# A helical minibinder against a Ciceribacter Omp19 domain protein

A binder at this site has to cover greasy side chains exposed on β-strands while accommodating the arginines and backbone polar groups around them. Burying the first is favorable, but burying the others without a partner is costly. The target is an alkaline proteinase inhibitor/outer membrane lipoprotein Omp19 domain-containing protein from Ciceribacter.

Target sequence: MTPGRLIPASASRIAWFLFAMTITLLSAKAAGAGPEQFVGRWNVQSGGTGECTVELRSERNDGRFVARATACTGALASVRAWKPVPRGLSLLGRDETVIVTFEPVRGILFGRLVDGTLVAMRRMHD

Starting binder, 64 residues: QEELLKKKLKKKIIKNIYKNFKELIKILKKMPSNGGFQGDPDEEQDIILKIFQKVQKLFKAMEQ

Folding the sequences together gives this model.
């Protein structure tokens, strides 16, 4: 068996290694902005009784994060899961149907239901 | 025909209100956080949600 030396030694390897370490550190910062930022309880500002709440959990069920709606009506009553998306998060019902996609603005989640209804959620403080 | 024109105008007004609300959201997203002199974040959210609630009431009134 002939051992092959297919790797030339050069100064560019040291630069590549340092560059790769830098990318790893940047990736760690991006990972810190993941789904944890949305976990918690949110009060829905729908103009009804004002008791509609959505809990976003970090636990997974079938590869989706668990969400629970309490005292909600209409489409929001069907919420079972959520997922992060590039602009915020989506609430999901059965069969991965997207109920609403929220975008965070100044700490408020804004979205629009399929029927065109405007929805906002504000984080509840414990 | 008059009722059709009223429906068409009402739908157009609703679209414009929604468009203006979306522009407000874009402005809020672009505002620099160097406005650290804006005060309490909870107070800011109260103001934003009051505006949002007025938009919701207008949508409901226009659907009647």
């Amino acid at each position: 068996m002939t051992p092959g030396r297919l790797i030339p030694a050069s100064a560019s390897r040291i630069a590549w290694f340092l560059f790769a370490m830098t990318i790893t550190l940047l990736s760690a910062k991006a990972a810190g902005a993941g789904p944890e930022q949305f976990v918690g309880r949110w009060n829905v500002q729908s103009g009804g009784t004002g008791e509609c709440t959505v809990e976003l959990r970090s636990e997974r069920n079938d590869g989706r994060f668990v969400a629970r709606a309490t005292a909600c009506t209409g489409a929001l009553a069907s919420v079972r899961a959520w997922k992060p998306v590039p602009r915020g998060l989506s609430l999901l019902g059965r069969d991965e149907t997207v109920i609403v996609t929220f975008e965070p603005v100044r700490g408020i989640l804004f979205g629009r239901l399929v029927d065109g209804t405007l929805v906002a959620m504000r984080r509840m403080h414990d | 025909q008059e009722e059709l024109l009223k429906k068409k105008l009402k739908k157009k007004i609703i679209k414009n209100i929604y468009k203006n609300f979306k522009e407000l959201i874009k402005i809020l997203k672009k505002m620099p956080s160097n406005g650290g002199f804006q005060g309490d974040p909870d107070e800011e959210q109260d103001i934003i949600l009051k505006i949002f609630q007025k938009v919701q009431k207008l949508f409901k009134a226009m659907e009647q």

The binder presents two helices and a connecting loop. Each design is compared with the parent sequence, the best one so far. All structures and effects on binding are computed from a model of the interface, and none is measured.

## Helix 2 and the strand face

Phe52 to Leu with Gln56 to Leu appears to impair predicted binding severely. In the parent, Phe52 lies on target Phe110, Leu118, Val119 and Ala120, and Gln56 hydrogen bonds to the target backbone at Leu118. The variant has no reliable pose. Leucine covers less surface than the ring and cannot make glutamine's bond, so either loss could be responsible.

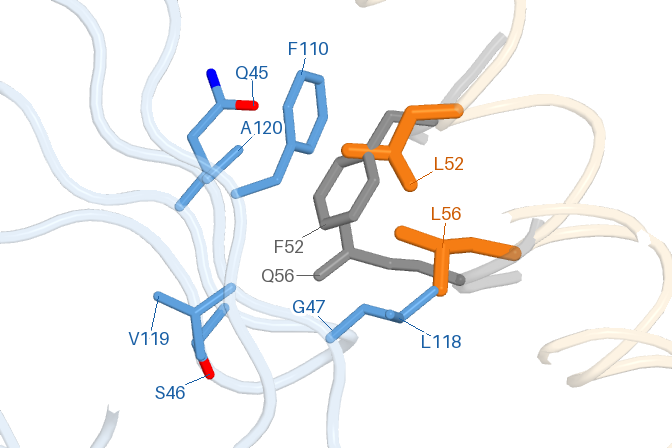
Phe52 to Leu and Gln56 to Leu near target Phe110, Leu118, Val119 and Ala120, with old side chains gray, new ones orange and target residues blue. Each close-up shows one of several predicted models, with close polar atoms joined by dashes; some don't hold up in repeat predictions, and the text doesn't count them.

## The flanks of the strand face

With Ile25 to Ala and Glu44 to Arg, the design looks like a far worse binder in the model. Ile25 rests on target Phe110, and Glu44 forms a salt bridge with target Arg106. Alanine shortens the hydrophobic contact while arginine sets like charges together, plausibly explaining why no placement is convincing.

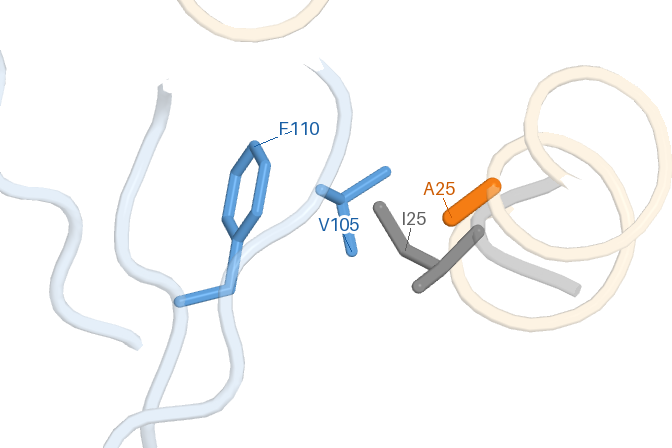
Ile25 to Ala, laid onto the parent's pose, beside target Val105 and Phe110.

Where Ile25 to Ala is paired with Lys29 to Ala, predicted affinity slips, and the pose is again uncertain. The parent's Lys29, in the loop, lies against target Val105 and pairs with Glu103. This decline is smaller than the previous one, suggesting that losing this lysine costs less than reversing the charge of binder Glu44.

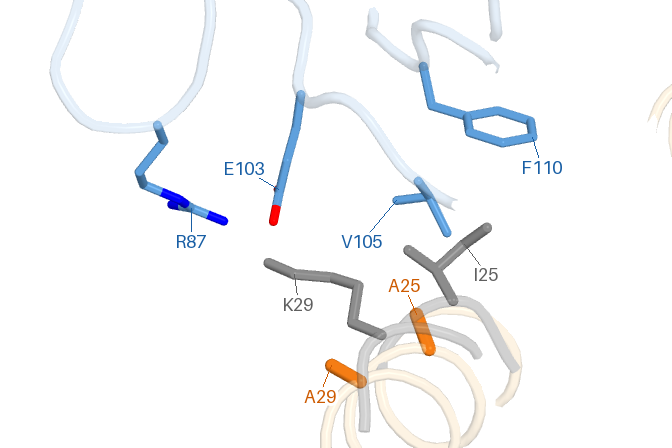
Lys29 to Ala and Ile25 to Ala, laid onto the parent's pose, near target Glu103, Val105 and Phe110.

The next design carries Gln38 to Glu and Gln56 to Phe, and is predicted to be the weaker binder. Gln38 has no consistent target contact, whereas Gln56 bonds to the backbone of target Leu118. A phenyl ring cannot replace that bond, which may be why the pose becomes doubtful, although the added charge could also matter.

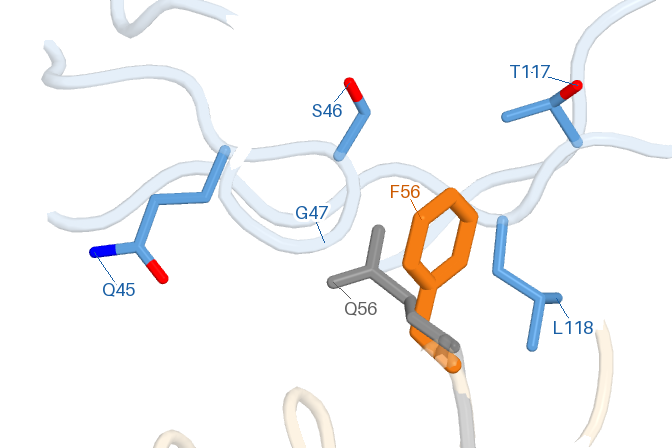
Gln56 to Phe near target Gln45, Ser46 and Leu118.

Versus the parent, Lys22 to Leu with Phe59 to Val is probably the stronger binder. Lys22 has no regular partner, but Leu22 packs on target Leu118, a contact that binder position 59 gives up on becoming valine. Binder Phe52 and Gln53 also pick up target Gln45 as Leu49 leaves it. Hydrophobic cover from helix 1 may suit this face, though neither substitution is isolated. Both carry forward.

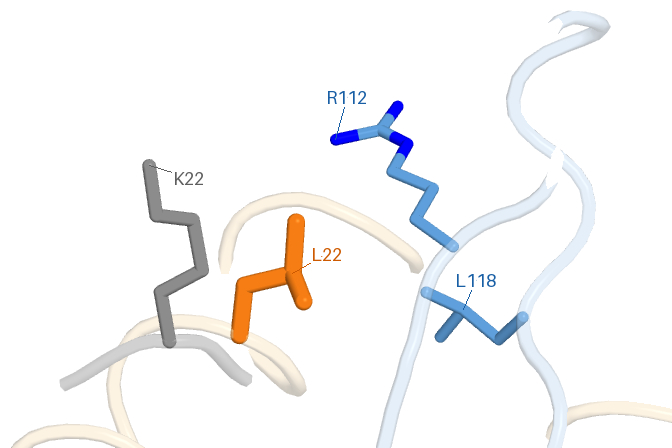
Lys22 to Leu beside target Arg112 and Leu118.

Leu22 to Gly with Leu28 to Glu lowers computed affinity sharply and leaves no dependable pose. Glycine removes the contact with target Leu118 and tends to destabilize helices. Leu28 only grazes target Val105 and Arg106, so the parent's contacts say little about the glutamate's effect.

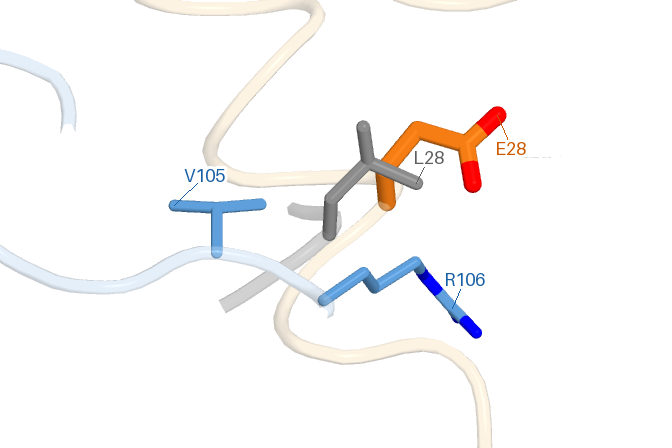
Leu28 to Glu near target Val105 and Arg106.

## The middle of helix 2

Binder Gln45 to Leu with Phe52 to Ile appears to weaken predicted binding greatly. The glutamine packs on target Ile108 while hydrogen bonding to Arg122 and the backbone of Arg106. Leucine can make neither bond, and branched isoleucine is probably a poor replacement for the flat ring over target Phe110 and Ala120. The model cannot settle on a complex.

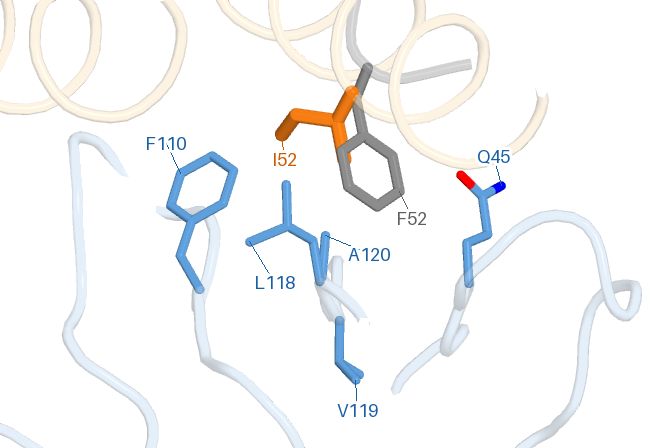
Phe52 to Ile near target Phe110, Leu118, Val119 and Ala120.

Binder Gln45 to Arg with Phe52 to Tyr looks much worse than the parent in the prediction, also without a trustworthy pose. Arginine brings positive charge to the spot where glutamine bridges target Arg106 and Arg122. Tyrosine keeps the ring but adds a hydroxyl at a largely nonpolar patch. Either mismatch could account for the drop.

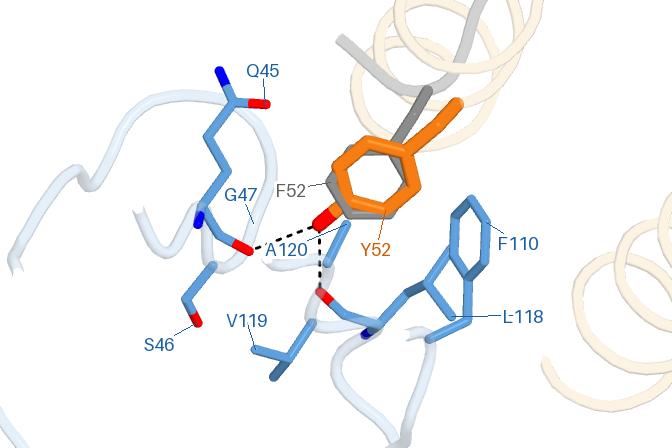
Phe52 to Tyr near target Gln45, Phe110, Leu118 and Ala120.

Where Leu22 to Ile and Leu49 to Gln are made, expected affinity falls steeply and the placement is unresolved. The parent's Leu49 packs on target Ile108 and Arg122, where a polar amide may fit poorly. Isoleucine keeps position 22 hydrophobic, but its branching could alter the fit against target Leu118.

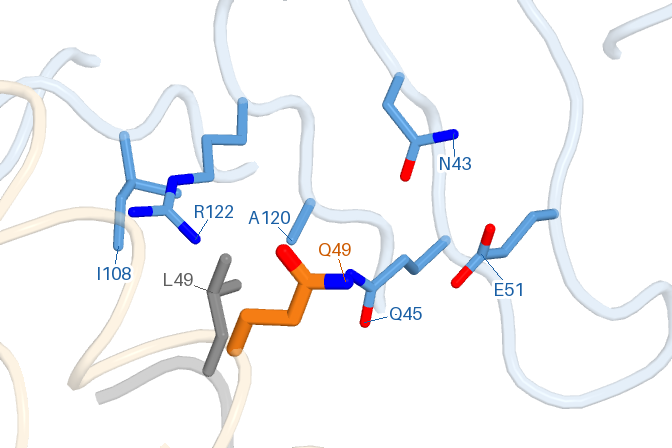
Leu49 to Gln, laid onto the parent's pose, near target Ile108, Ala120 and Arg122.

## Around target Arg106

Built with Ile25 to Thr and Glu44 to Leu, the binder is predicted to be far weaker and finds no clear pose. Threonine puts a hydroxyl where Ile25 meets target Val105 and Phe110, and leucine cannot form the salt bridge to target Arg106. As with the earlier substitutions here, a hydrophobic contact and a charge pair seem to suffer together.

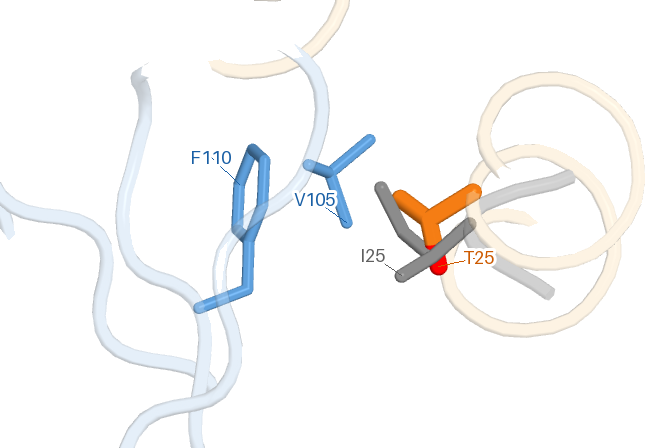
Ile25 to Thr beside target Val105 and Phe110.

Against the parent, Glu44 to Asp with Leu49 to Phe is probably the weaker binder. Asp44 retains the salt bridge to target Arg106, and Phe49 keeps target Ile108 and Arg122 while adding target Gln45. However, binder Asp42 loses its backbone hydrogen bond to Arg122. The shorter acid or bulkier ring may disturb the local fit even though the chemistry is conserved.

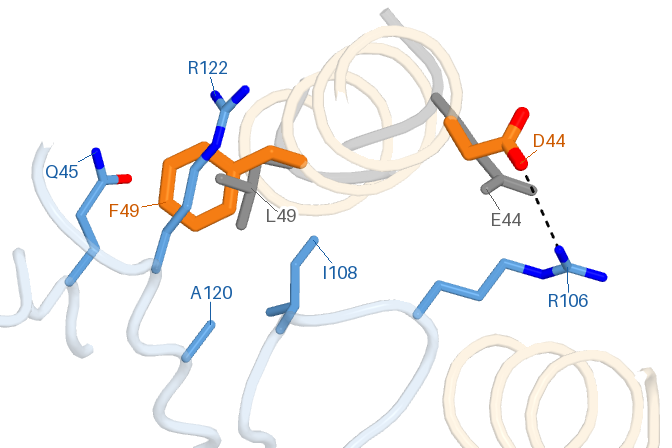
Leu49 to Phe and Glu44 to Asp near target Arg106, Ile108 and Arg122.

## Helix 1 and the strand edge

Tyr18 to Phe with Gln56 to Arg increases computed affinity. The pose shifts, and where Tyr18 meets only target Leu118, Phe18 also lies on Phe110, Gly111 and Arg112. Arg56 keeps the bond to the target's Leu118 backbone and adds one to that of Ser46.

Binder Lys15 now reaches target Arg112, Leu22 meets Phe110, and Ile25 bonds to Arg106 through the backbone. Binder Phe21 leaves target Leu118, and Phe52 and Gln53 lose contacts with target Gln45. Removing the hydroxyl may let the ring settle more closely on the strands, though the gain belongs to the pair. Both enter the parent sequence.

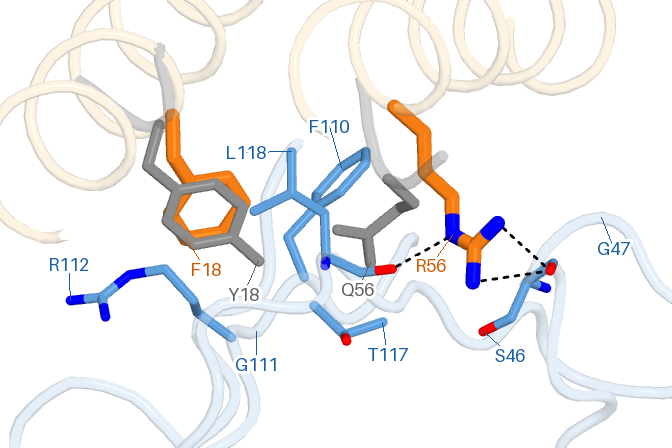
Tyr18 to Phe and Gln56 to Arg, with the old binder laid onto the new pose, near target Ser46, Phe110, Arg112 and Leu118.

Lys15 to Gly with Lys26 to Tyr appears to impair modelled binding heavily. Lys15 packs on target Arg112 despite their like charges, and glycine hardly reaches it. Lys26 pairs with target Glu103 and lies on Val105, whereas tyrosine only brushes Arg106. Binder Ile25 also loses target Phe110, and Val59 loses Leu118, suggesting a broader loosening.

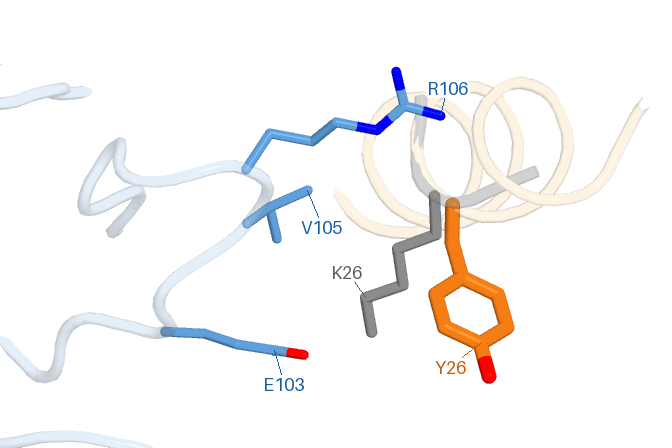
Lys26 to Tyr near target Glu103, Val105 and Arg106.

## Around target Arg122

With Ile27 to Val and Asp46 to Glu, the design looks neither better nor worse in the model. Ile27 makes only a glancing contact with target Arg106, which valine drops. Glu46 packs on target Arg122 in place of Asp46's salt bridge, and binder Gln45 gains packing there too, perhaps compensating. The parent stays.

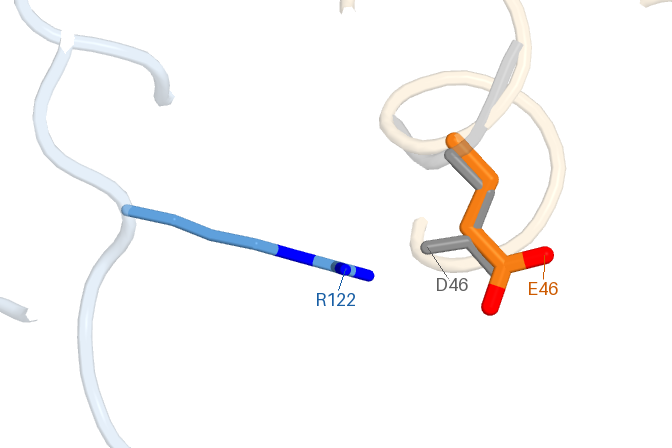
Asp46 to Glu beside target Arg122.

Where Asp42 to Glu and Gln53 to Arg are made, predicted affinity is roughly preserved. Glu42 keeps the backbone hydrogen bond to target Arg122 and a bond to His125, but loses the salt bridge. Arg53 gives up a bond to the backbone of target Gln45, and binder Lys26 nears the like-charged target Arg87. These changes seem to cost little overall, and neither substitution is kept.

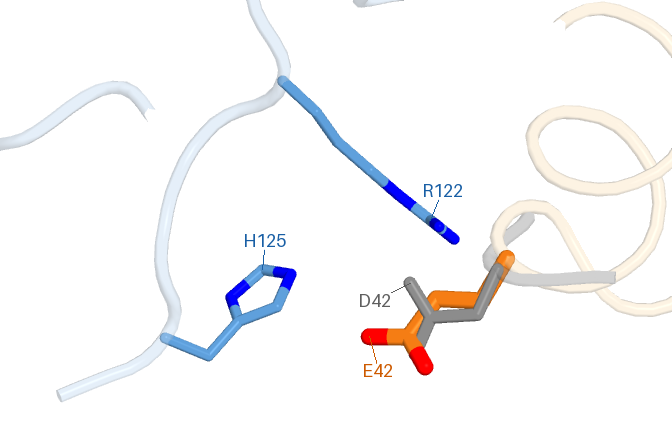
Asp42 to Glu near target Arg122 and His125.

The design with Phe21 to Gln and binder Gln45 to Asn is predicted to be much the weaker binder, with no credible pose. Phe21 loses the ring that covers target Phe110. Asparagine keeps the amide but may be too short to link the target backbone at Arg106 and Gly107 with Arg122.

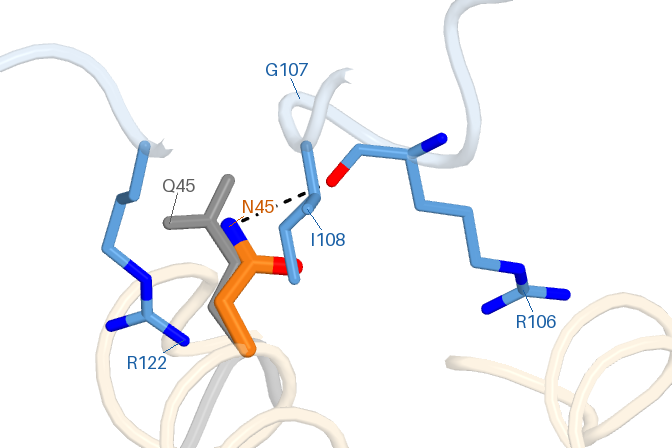
Binder Gln45 to Asn among target Arg106, Gly107, Ile108 and Arg122.

## The helix ends and the rim

Versus the parent, Arg56 to Gln with Glu63 to Leu is probably the stronger binder. The restored Gln56 bonds to the target backbone at Gln45 and Leu118, instead of Ser46 and Leu118, while binder Gln53 loses its bond to target Gln45. Glu63 merely skirts target Asp115 and Gly116, but Leu63 packs on Gly116. Binder Ile14 joins it, and Lys11 bonds to the backbone of target Val114. Removing an acid near Asp115 may help the helix ends close on this part of the target. Both substitutions carry forward.

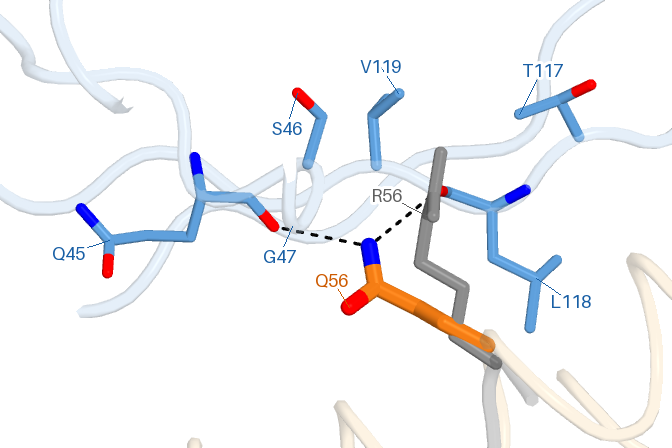
Arg56 to Gln near target Gln45, Ser46 and Leu118.

Leu22 to Gly with Glu44 to Gln greatly decreases computed affinity. Gly22 abandons target Phe110, and Gln44 still lies on target Arg106 but has no charge to pair with it. The pose shifts: binder Phe21 spreads onto target Gly111, Arg112 and Leu118, while Lys11, Ile14 and Lys15 lose their hold on Val114, Gly116 and Arg112. The new packing apparently cannot offset these losses.

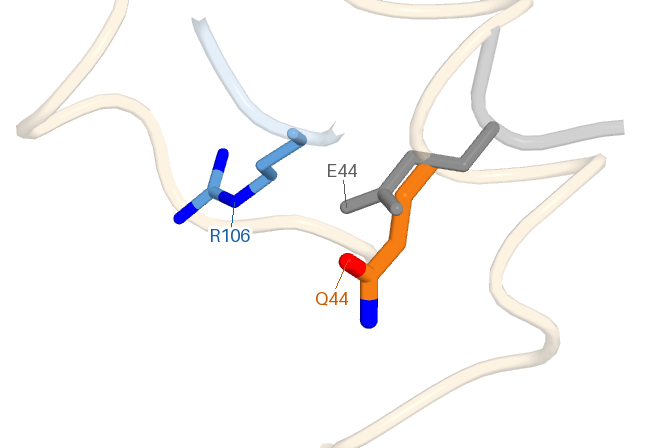
Glu44 to Gln beside target Arg106.

Asp42 to Glu with Lys60 to Asp appears to have little effect on predicted binding. Position 42 again keeps its backbone bond to target Arg122, which may explain why either acid serves. Asp60 touches target Gly47, where lysine has no steady partner. Binder Gln56 gains contacts with target Gln45 and Gly47, while Leu49 loses target Gln45. The parent is retained.

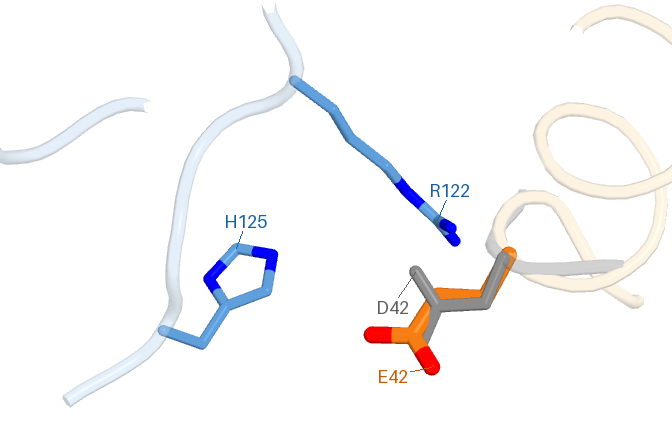
Asp42 to Glu beside target Arg122 and His125.

## What the target asks of a binder

The best design differs from the start by Tyr18 to Phe, Lys22 to Leu, Phe59 to Val and Glu63 to Leu. It is predicted to bind far better, with a confidently modelled interface.

Final sequence: QEELLKKKLKKKIIKNIFKNFLELIKILKKMPSNGGFQGDPDEEQDIILKIFQKVQKLVKAMLQ

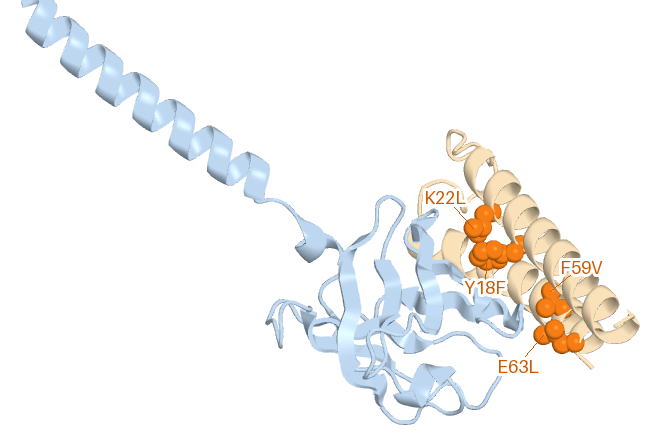
The final complex, with the target pale blue, the binder pale orange and side chains that differ from the start as orange spheres.

Because substitutions come in pairs, preferences at single positions are inferences. The predictions favor hydrophobic cover over target Phe110 and Leu118, supplied by binder Phe18, Phe21, Leu22 and Phe52. Binder Ile25 extends it to target Val105, Ile48 and Leu49 to Ile108, and Ile14 and Leu63 to Gly116.

Around that cover, they favor matched polar groups: binder Glu44 against target Arg106, Lys26 against Glu103, and a full-length glutamine at binder position 45 linking the Arg106 backbone to Arg122. Binder position 56 seems to need a hydrogen bond donor for the target's Leu118 backbone, either glutamine or arginine. Positions 42 and 46 tolerate either acid near target Arg122.

The predictions argue against glycine in helix 1, smaller or more polar replacements in the hydrophobic cover, loss of the negative charge at binder position 44, and nonpolar side chains at binder positions 45 and 56. Even conservative swaps at binder positions 44, 45, 49 and 52 occur only in designs predicted to bind more weakly, so shape probably matters here as well as chemistry.